# Redesigning a minibinder against a 4,5-dioxygenase

The target, a 4,5-dioxygenase from Pseudomonadota: MTTKSFKFNTKSARPSAPPEPEVTAYHVHIYFEPGKEADAIETAKQLDERFPGAVEGIHRVGLVGPHAQKNIGMTIDADSFGEIVGWLQMNRKADLSILVHPRTGDEWRDHIDCPLWLGKPVPFNMDFFKGMEPAKPKGPSL

The starting binder, 66 residues long: MSDDWIPFIVEEDEDGRQLPPYAEEDEDGNPVEPSEPLPDGTDYYLVPVRGLTPEQIEAKLRAALR

Computed backbone of the complex, before any changes:
Amino acid sequence: MTTKSFKFNTKSARPSAPPEPEVTAYHVHIYFEPGKEADAIETAKQLDERFPGAVEGIHRVGLVGPHAQKNIGMTIDADSFGEIVGWLQMNRKADLSILVHPRTGDEWRDHIDCPLWLGKPVPFNMDFFKGMEPAKPKGPSL
Amino acid sequence: MSDDWIPFIVEEDEDGRQLPPYAEEDEDGNPVEPSEPLPDGTDYYLVPVRGLTPEQIEAKLRAALR
Repeated sequence: MTTKSFKFNTKSARPSAPPEPEVTAYHVHIYFEPGKEADAIETAKQLDERFPGAVEGIHRVGLVGPHAQKNIGMTIDADSFGEIVGWLQMNRKADLSILVHPRTGDEWRDHIDCPLWLGKPVPFNMDFFKGMEPAKPKGPSL
Repeated sequence: MSDDWIPFIVEEDEDGRQLPPYAEEDEDGNPVEPSEPLPDGTDYYLVPVRGLTPEQIEAKLRAALR
């Protein structure tokens, strides 16, 4: 029987940073070049078929938000993140870029700080984020 | 799996606000594939409609817009 030893940091009663948001969902964006829309749509349909209930059952197709290339956007449940991303890593067509980012309500955090790219990253339209930059932190605290 | 995925067109008003997405409908009010190819640059939601009532489809679209 092993009892876990802890308590190396006795300052836990004093908050040192704002609470971190809980990640309950992610967005997935499957980008495509002209002439490849059908391949991207097939990938989205395969996700919906393979992970029923974990992939929101409608998909936004087009050019929206900060995305500078046409894409299929969808929402996935965070509890299924690992199996969905693992399947995409193994089954993605080599020429499709895929962005996975958390949905926390903070556009800068979700896209700029916390992106996960499968394949070649697609640069964002940075004008979308104008005025959303995080406040510059007070210099390094250590 | 059924391939009854219907595009619901996304348009914006003159102020840039998104209007409710729409699809062509048959005489019974069921969404159907567009009768002509969508113009390049058209944004849409791709919506699985098989086995869903119009009310269920509307609920999915409302949830996606939220």

The site centers on a target strand, Ile58 to Val61, flanked by loops and by helical residues including Glu37 and Ile41. The binder's second strand pairs with it through backbone hydrogen bonds.

All structures and binding outcomes here are computed predictions, not measurements. Each variant changes binder residues in the best design so far.

## Tyrosine 44 to phenylalanine, leucine 46 to tryptophan

Is the binder improved by these changes?

Prediction: It appears not; binding worsens sharply.

Binder Tyr44 hydrogen-bonds to target Glu37 and rests against Val61, while binder Leu46 touches target Ile41. The variant has no reliable bound structure. The missing hydroxyl, the bulky tryptophan or both could be responsible.

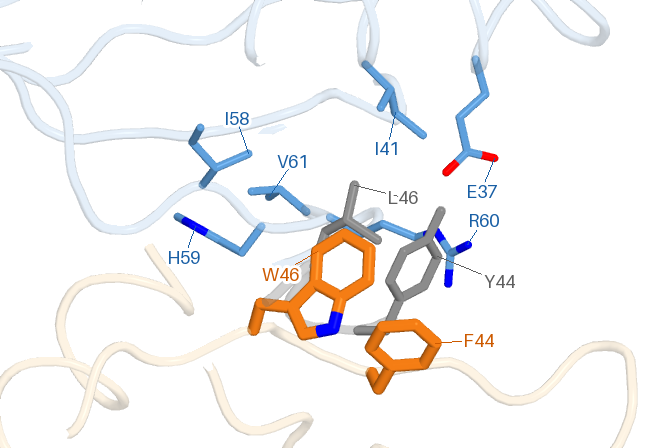
Tyrosine 44 to phenylalanine and leucine 46 to tryptophan, with old side chains gray, new ones orange, and target residues, including Glu37 and Ile41, blue. Only one of the repeated predictions is pictured each time, with dashes for its possible hydrogen bonds; the discussion ignores those that don't recur across predictions.

## Methionine 1 to isoleucine, tyrosine 44 to aspartate

Is this variant an upgrade or a downgrade?

Prediction: A downgrade.

Binder Met1 has no steady contact to lose, so suspicion falls on position 44, where aspartate removes the ring and may repel target Glu37. The variant cannot be placed with confidence.

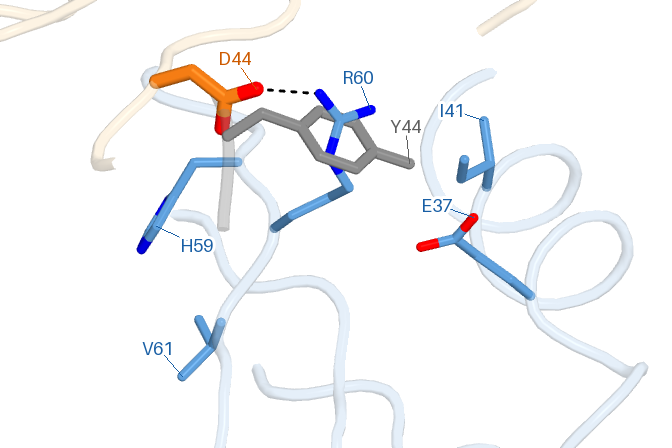
Tyrosine 44 to aspartate, with target Glu37 and Val61.

## Proline 48 to asparagine

Does this variant retain less affinity than the best design so far?

Prediction: No, it holds more, and the change is kept.

Binder Pro48 lies against target Gly57 and Ile58; asparagine makes a backbone hydrogen bond with Gly57. Proline lacks a backbone NH, so replacing it probably lets the strand pairing extend.

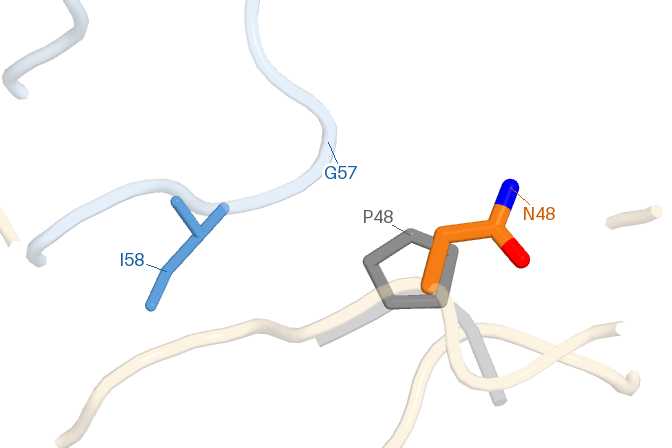
Proline 48 to asparagine, with target Gly57 and Ile58.

## Valine 10 to phenylalanine

What is the expected effect on binding?

Prediction: Binding should diminish.

Both side chains reach target Arg60 from a binder loop, so the contacts do not explain the loss. The ring may be too large here.

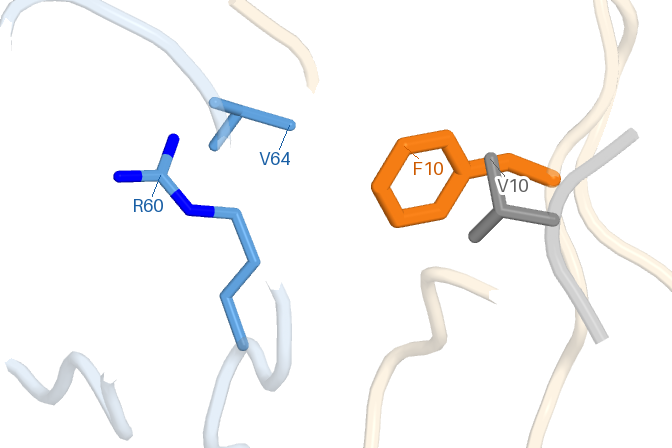
Valine 10 to phenylalanine, with target Arg60 and Val64.

## Tyrosine 45 to aspartate

Is binding increased, decreased or unchanged?

Prediction: Decreased.

Binder Tyr45 covers target Ile58 and Arg60. Aspartate instead hydrogen-bonds to target His59, and the binder slides, moving its Tyr44 backbone bond from target Val61 to Arg60. The ring seems to help keep the strands aligned.

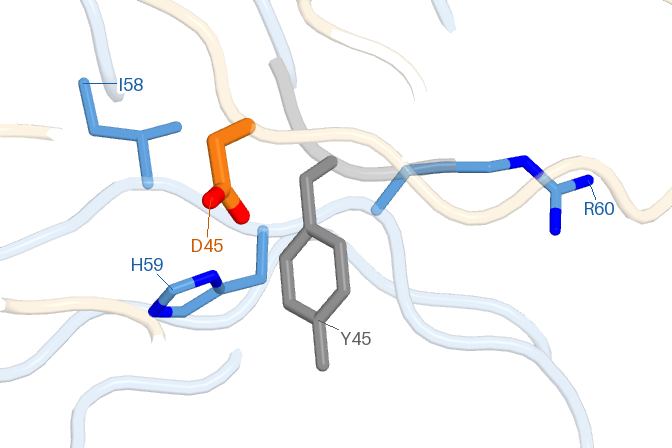
Tyrosine 45 to aspartate, with target Ile58, His59 and Arg60.

## Tyrosine 44 to asparagine

What is the binding outcome?

Prediction: A large reduction.

Tyrosine's contacts with target Glu37 and Val61 give way to contacts with Arg60. The binder shifts, and its Asp43 loses a salt bridge to that arginine. Asparagine is probably too short to do tyrosine's job.

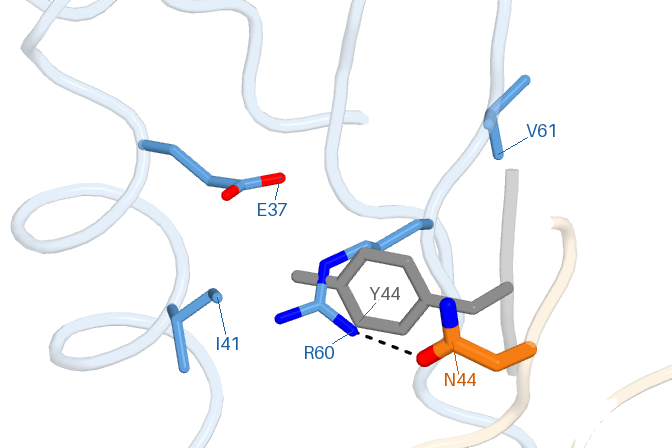
Tyrosine 44 to asparagine, with target Glu37, Arg60 and Val61.

## Tyrosine 44 to serine

Is the binder improved by serine here?

Prediction: It appears not; binding worsens greatly.

No dependable pose emerges. Serine keeps a hydroxyl, but presumably cannot both reach target Glu37 and cover Val61 as tyrosine does.

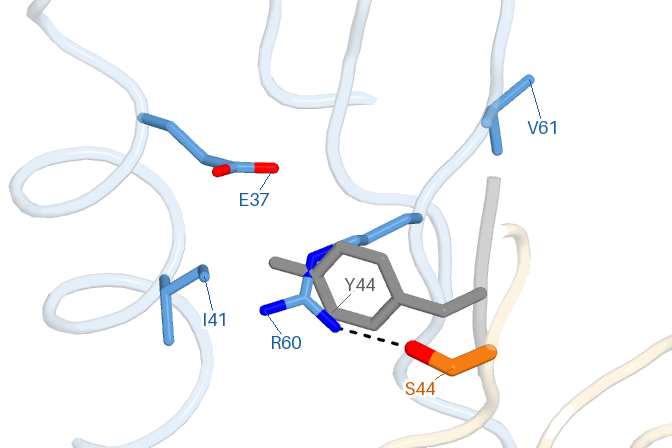
Tyrosine 44 to serine, with target Glu37 and Val61.

## Leucine 46 to arginine

Is this change an upgrade or a downgrade?

Prediction: A steep downgrade.

Binder Leu46 sits against target Ile41 and pairs with the His59 backbone. With arginine, the binder docks differently and this residue only grazes target Gly57. A long, charged side chain likely suits the nonpolar spot poorly.

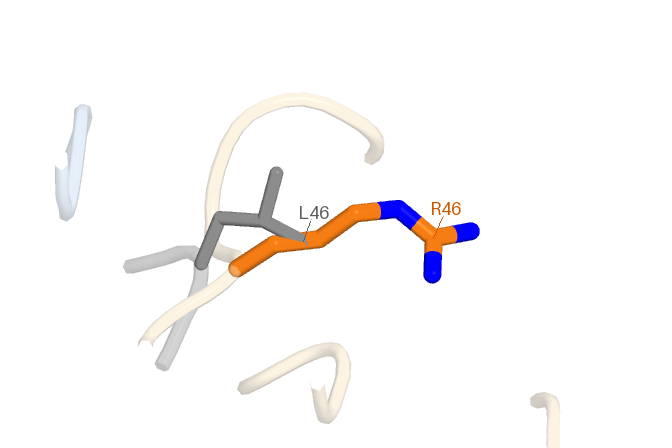
Leucine 46 to arginine, with the old binder laid onto the new pose.

## Aspartate 43 to threonine, tyrosine 45 to aspartate

Does this variant retain less affinity than the best design so far?

Prediction: Yes, far less.

Binder Asp45 again trades ring packing for a hydrogen bond to target His59, and the strand slips. Binder Thr43 also gives up the salt bridge to target Arg60, which may explain why this pair fares worse than Asp45 alone.

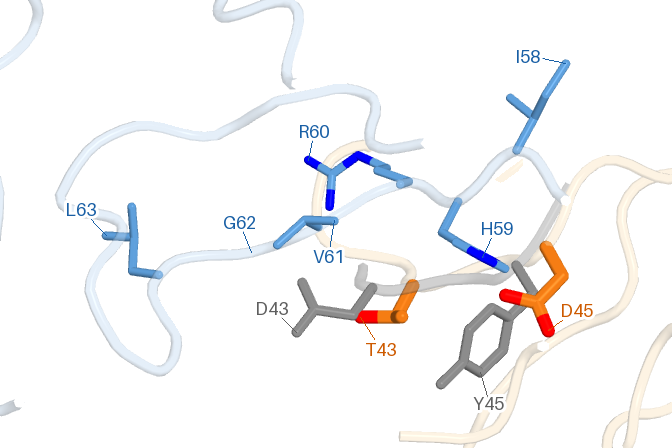
Aspartate 43 to threonine and tyrosine 45 to aspartate, with target Ile58 through Leu63.

## Leucine 65 to methionine

What effect on binding is expected?

Prediction: Essentially none, and leucine stays.

Neither side chain at this position in the binder's helix makes steady contact with the target.

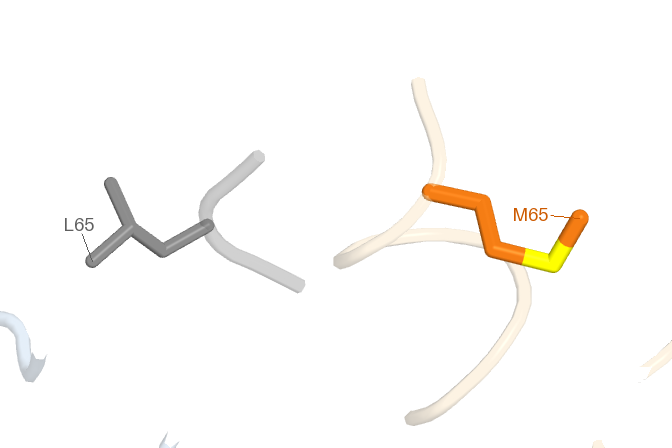
Leucine 65 to methionine, with the old binder laid onto the new pose.

## Valine 10 to isoleucine, tyrosine 45 to phenylalanine

Do these changes leave binding increased, decreased or unchanged?

Prediction: Increased, and both carry forward.

Binder Ile10 still meets target Arg60, and binder Phe45 still covers target Ile58 and Arg60, so the hydroxyl at 45 appears dispensable. The gain comes despite binder Asp43 losing its salt bridge. Better nonpolar packing is plausible, but neither change can be credited alone.

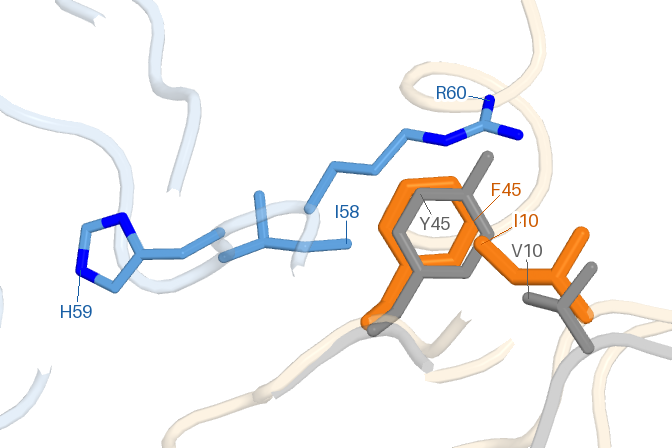
Valine 10 to isoleucine and tyrosine 45 to phenylalanine, with target Ile58 and Arg60.

## Glycine 41 to aspartate, lysine 60 to glutamate

What happens to binding?

Prediction: It improves, and both changes are kept.

Binder position 41 has no steady contact before or after, and binder position 60 only brushes the target around Ile58. However, binder Asp40 gains a backbone hydrogen bond to target Lys70. A reshaped loop or the added negative charge may help; the two changes are not separated.

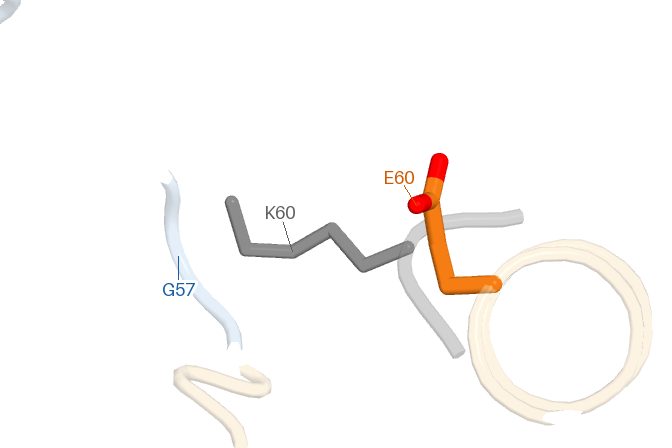
Lysine 60 to glutamate, with target Gly57.

## Aspartate 40 to asparagine, alanine 64 to leucine

Is the binder improved by this pair?

Prediction: It appears not; binding becomes much weaker.

Binder Asn40 keeps the backbone bond to target Lys70, and binder Leu64 presses on target Ile58, which alanine only skims. These contacts do not account for the drop, though lost charge or crowding might.

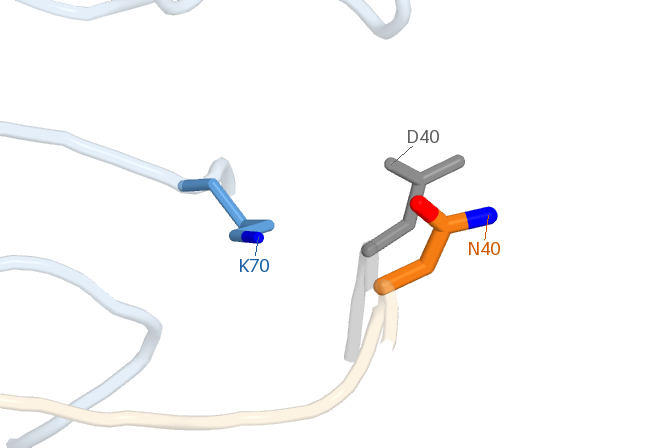
Aspartate 40 to asparagine, with target Lys70.

## Serine 2 to aspartate, valine 47 to isoleucine

Is this variant an upgrade or a downgrade?

Prediction: A major downgrade.

Binder Ser2 makes no lasting contact, whereas binder Val47 fits against target Ile58. An extra carbon could crowd the paired strands, but with two changes and no trustworthy pose, the cause is uncertain.

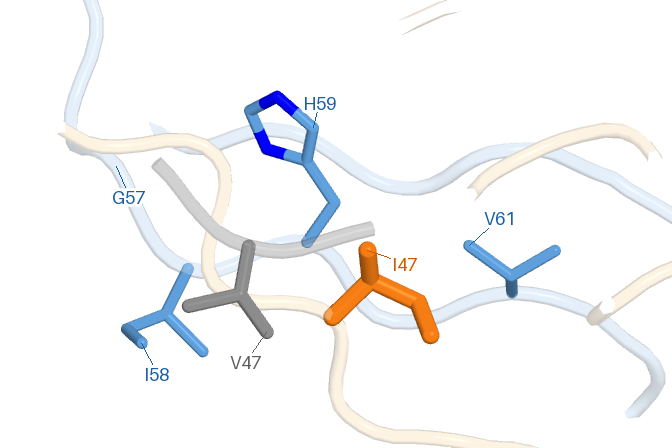
Valine 47 to isoleucine, with target Gly57, Ile58 and His59.

## Threonine 42 to leucine, tyrosine 44 to phenylalanine

Does this variant retain less affinity than the best design so far?

Prediction: Yes, much less.

Binder Thr42 only lightly touches target Val61, while phenylalanine cannot make tyrosine's bond to target Glu37. Both variants containing Phe44 lack a reliable pose, which implicates the hydroxyl, although neither isolates it.

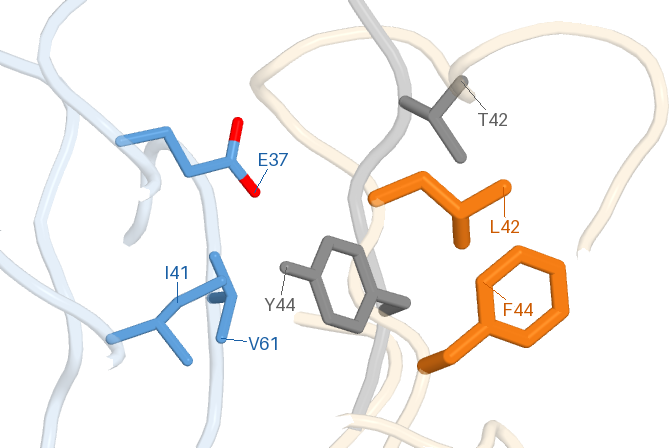
Threonine 42 to leucine and tyrosine 44 to phenylalanine, laid onto the earlier design's pose, with target Glu37, Ile41 and Val61.

## Glutamate 14 to alanine, aspartate 43 to threonine

What is the expected effect of this pair?

Prediction: No meaningful effect, and neither change is kept.

Binder position 14 has no steady contact either way. Binder Thr43 swaps a hydrogen bond to the target Leu63 backbone for glancing contacts. Target Arg60 loses its contact with binder Ile10 but gains a backbone hydrogen bond from binder Ala64, so the differences may balance.

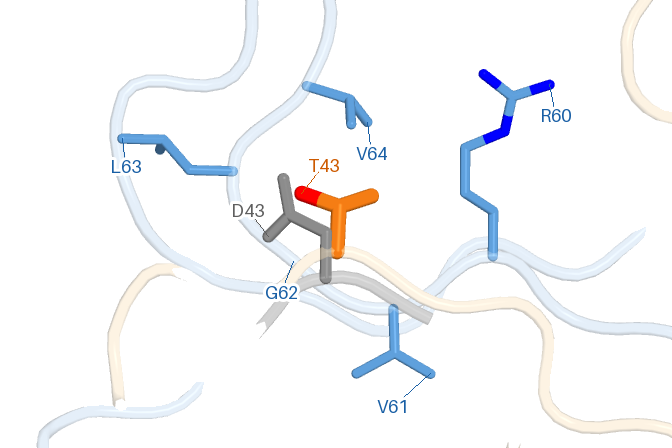
Aspartate 43 to threonine, with target Arg60 through Val64.

## What this target wants from a binder

The best design overall: MSDDWIPFIIEEDEDGRQLPPYAEEDEDGNPVEPSEPLPDDTDYFLVNVRGLTPEQIEAELRAALR

It carries valine 10 to isoleucine, glycine 41 to aspartate, tyrosine 45 to phenylalanine, proline 48 to asparagine and lysine 60 to glutamate. Its predicted binding is far better than the starting binder's, with a confidently modelled interface.

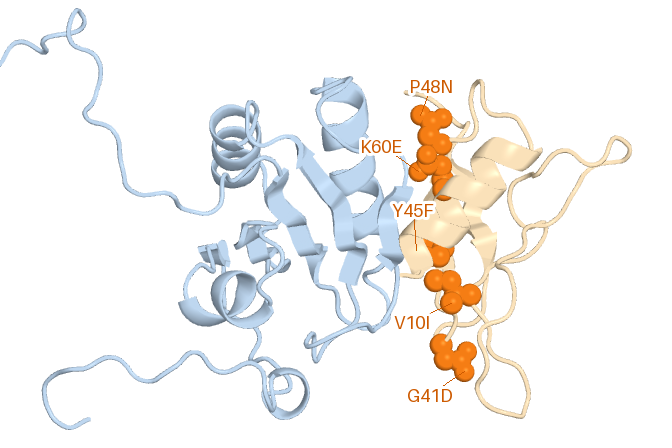
The final complex, target pale blue and binder pale orange, with side chains that differ from the start as orange spheres.

The predictions favor a binder strand, residues 44 to 48, whose backbone pairs with target Val61, His59 and Gly57. Along it, they prefer tyrosine at 44 to reach target Glu37, an aromatic ring at 45 over target Ile58 and Arg60, leucine at 46, probably valine at 47, and asparagine over proline at 48.

Around that strand, they favor a branched aliphatic residue at binder position 10 and the acidic pair Asp41 and Glu60. Binder Trp5 also lies against the target but is never varied.

Changes to avoid are short polar residues at binder position 44, aspartate at 45, arginine at 46 and phenylalanine at 10. Phenylalanine at 44, isoleucine at 47, and asparagine at 40 with leucine at 64 also look risky, though that evidence comes only from paired changes.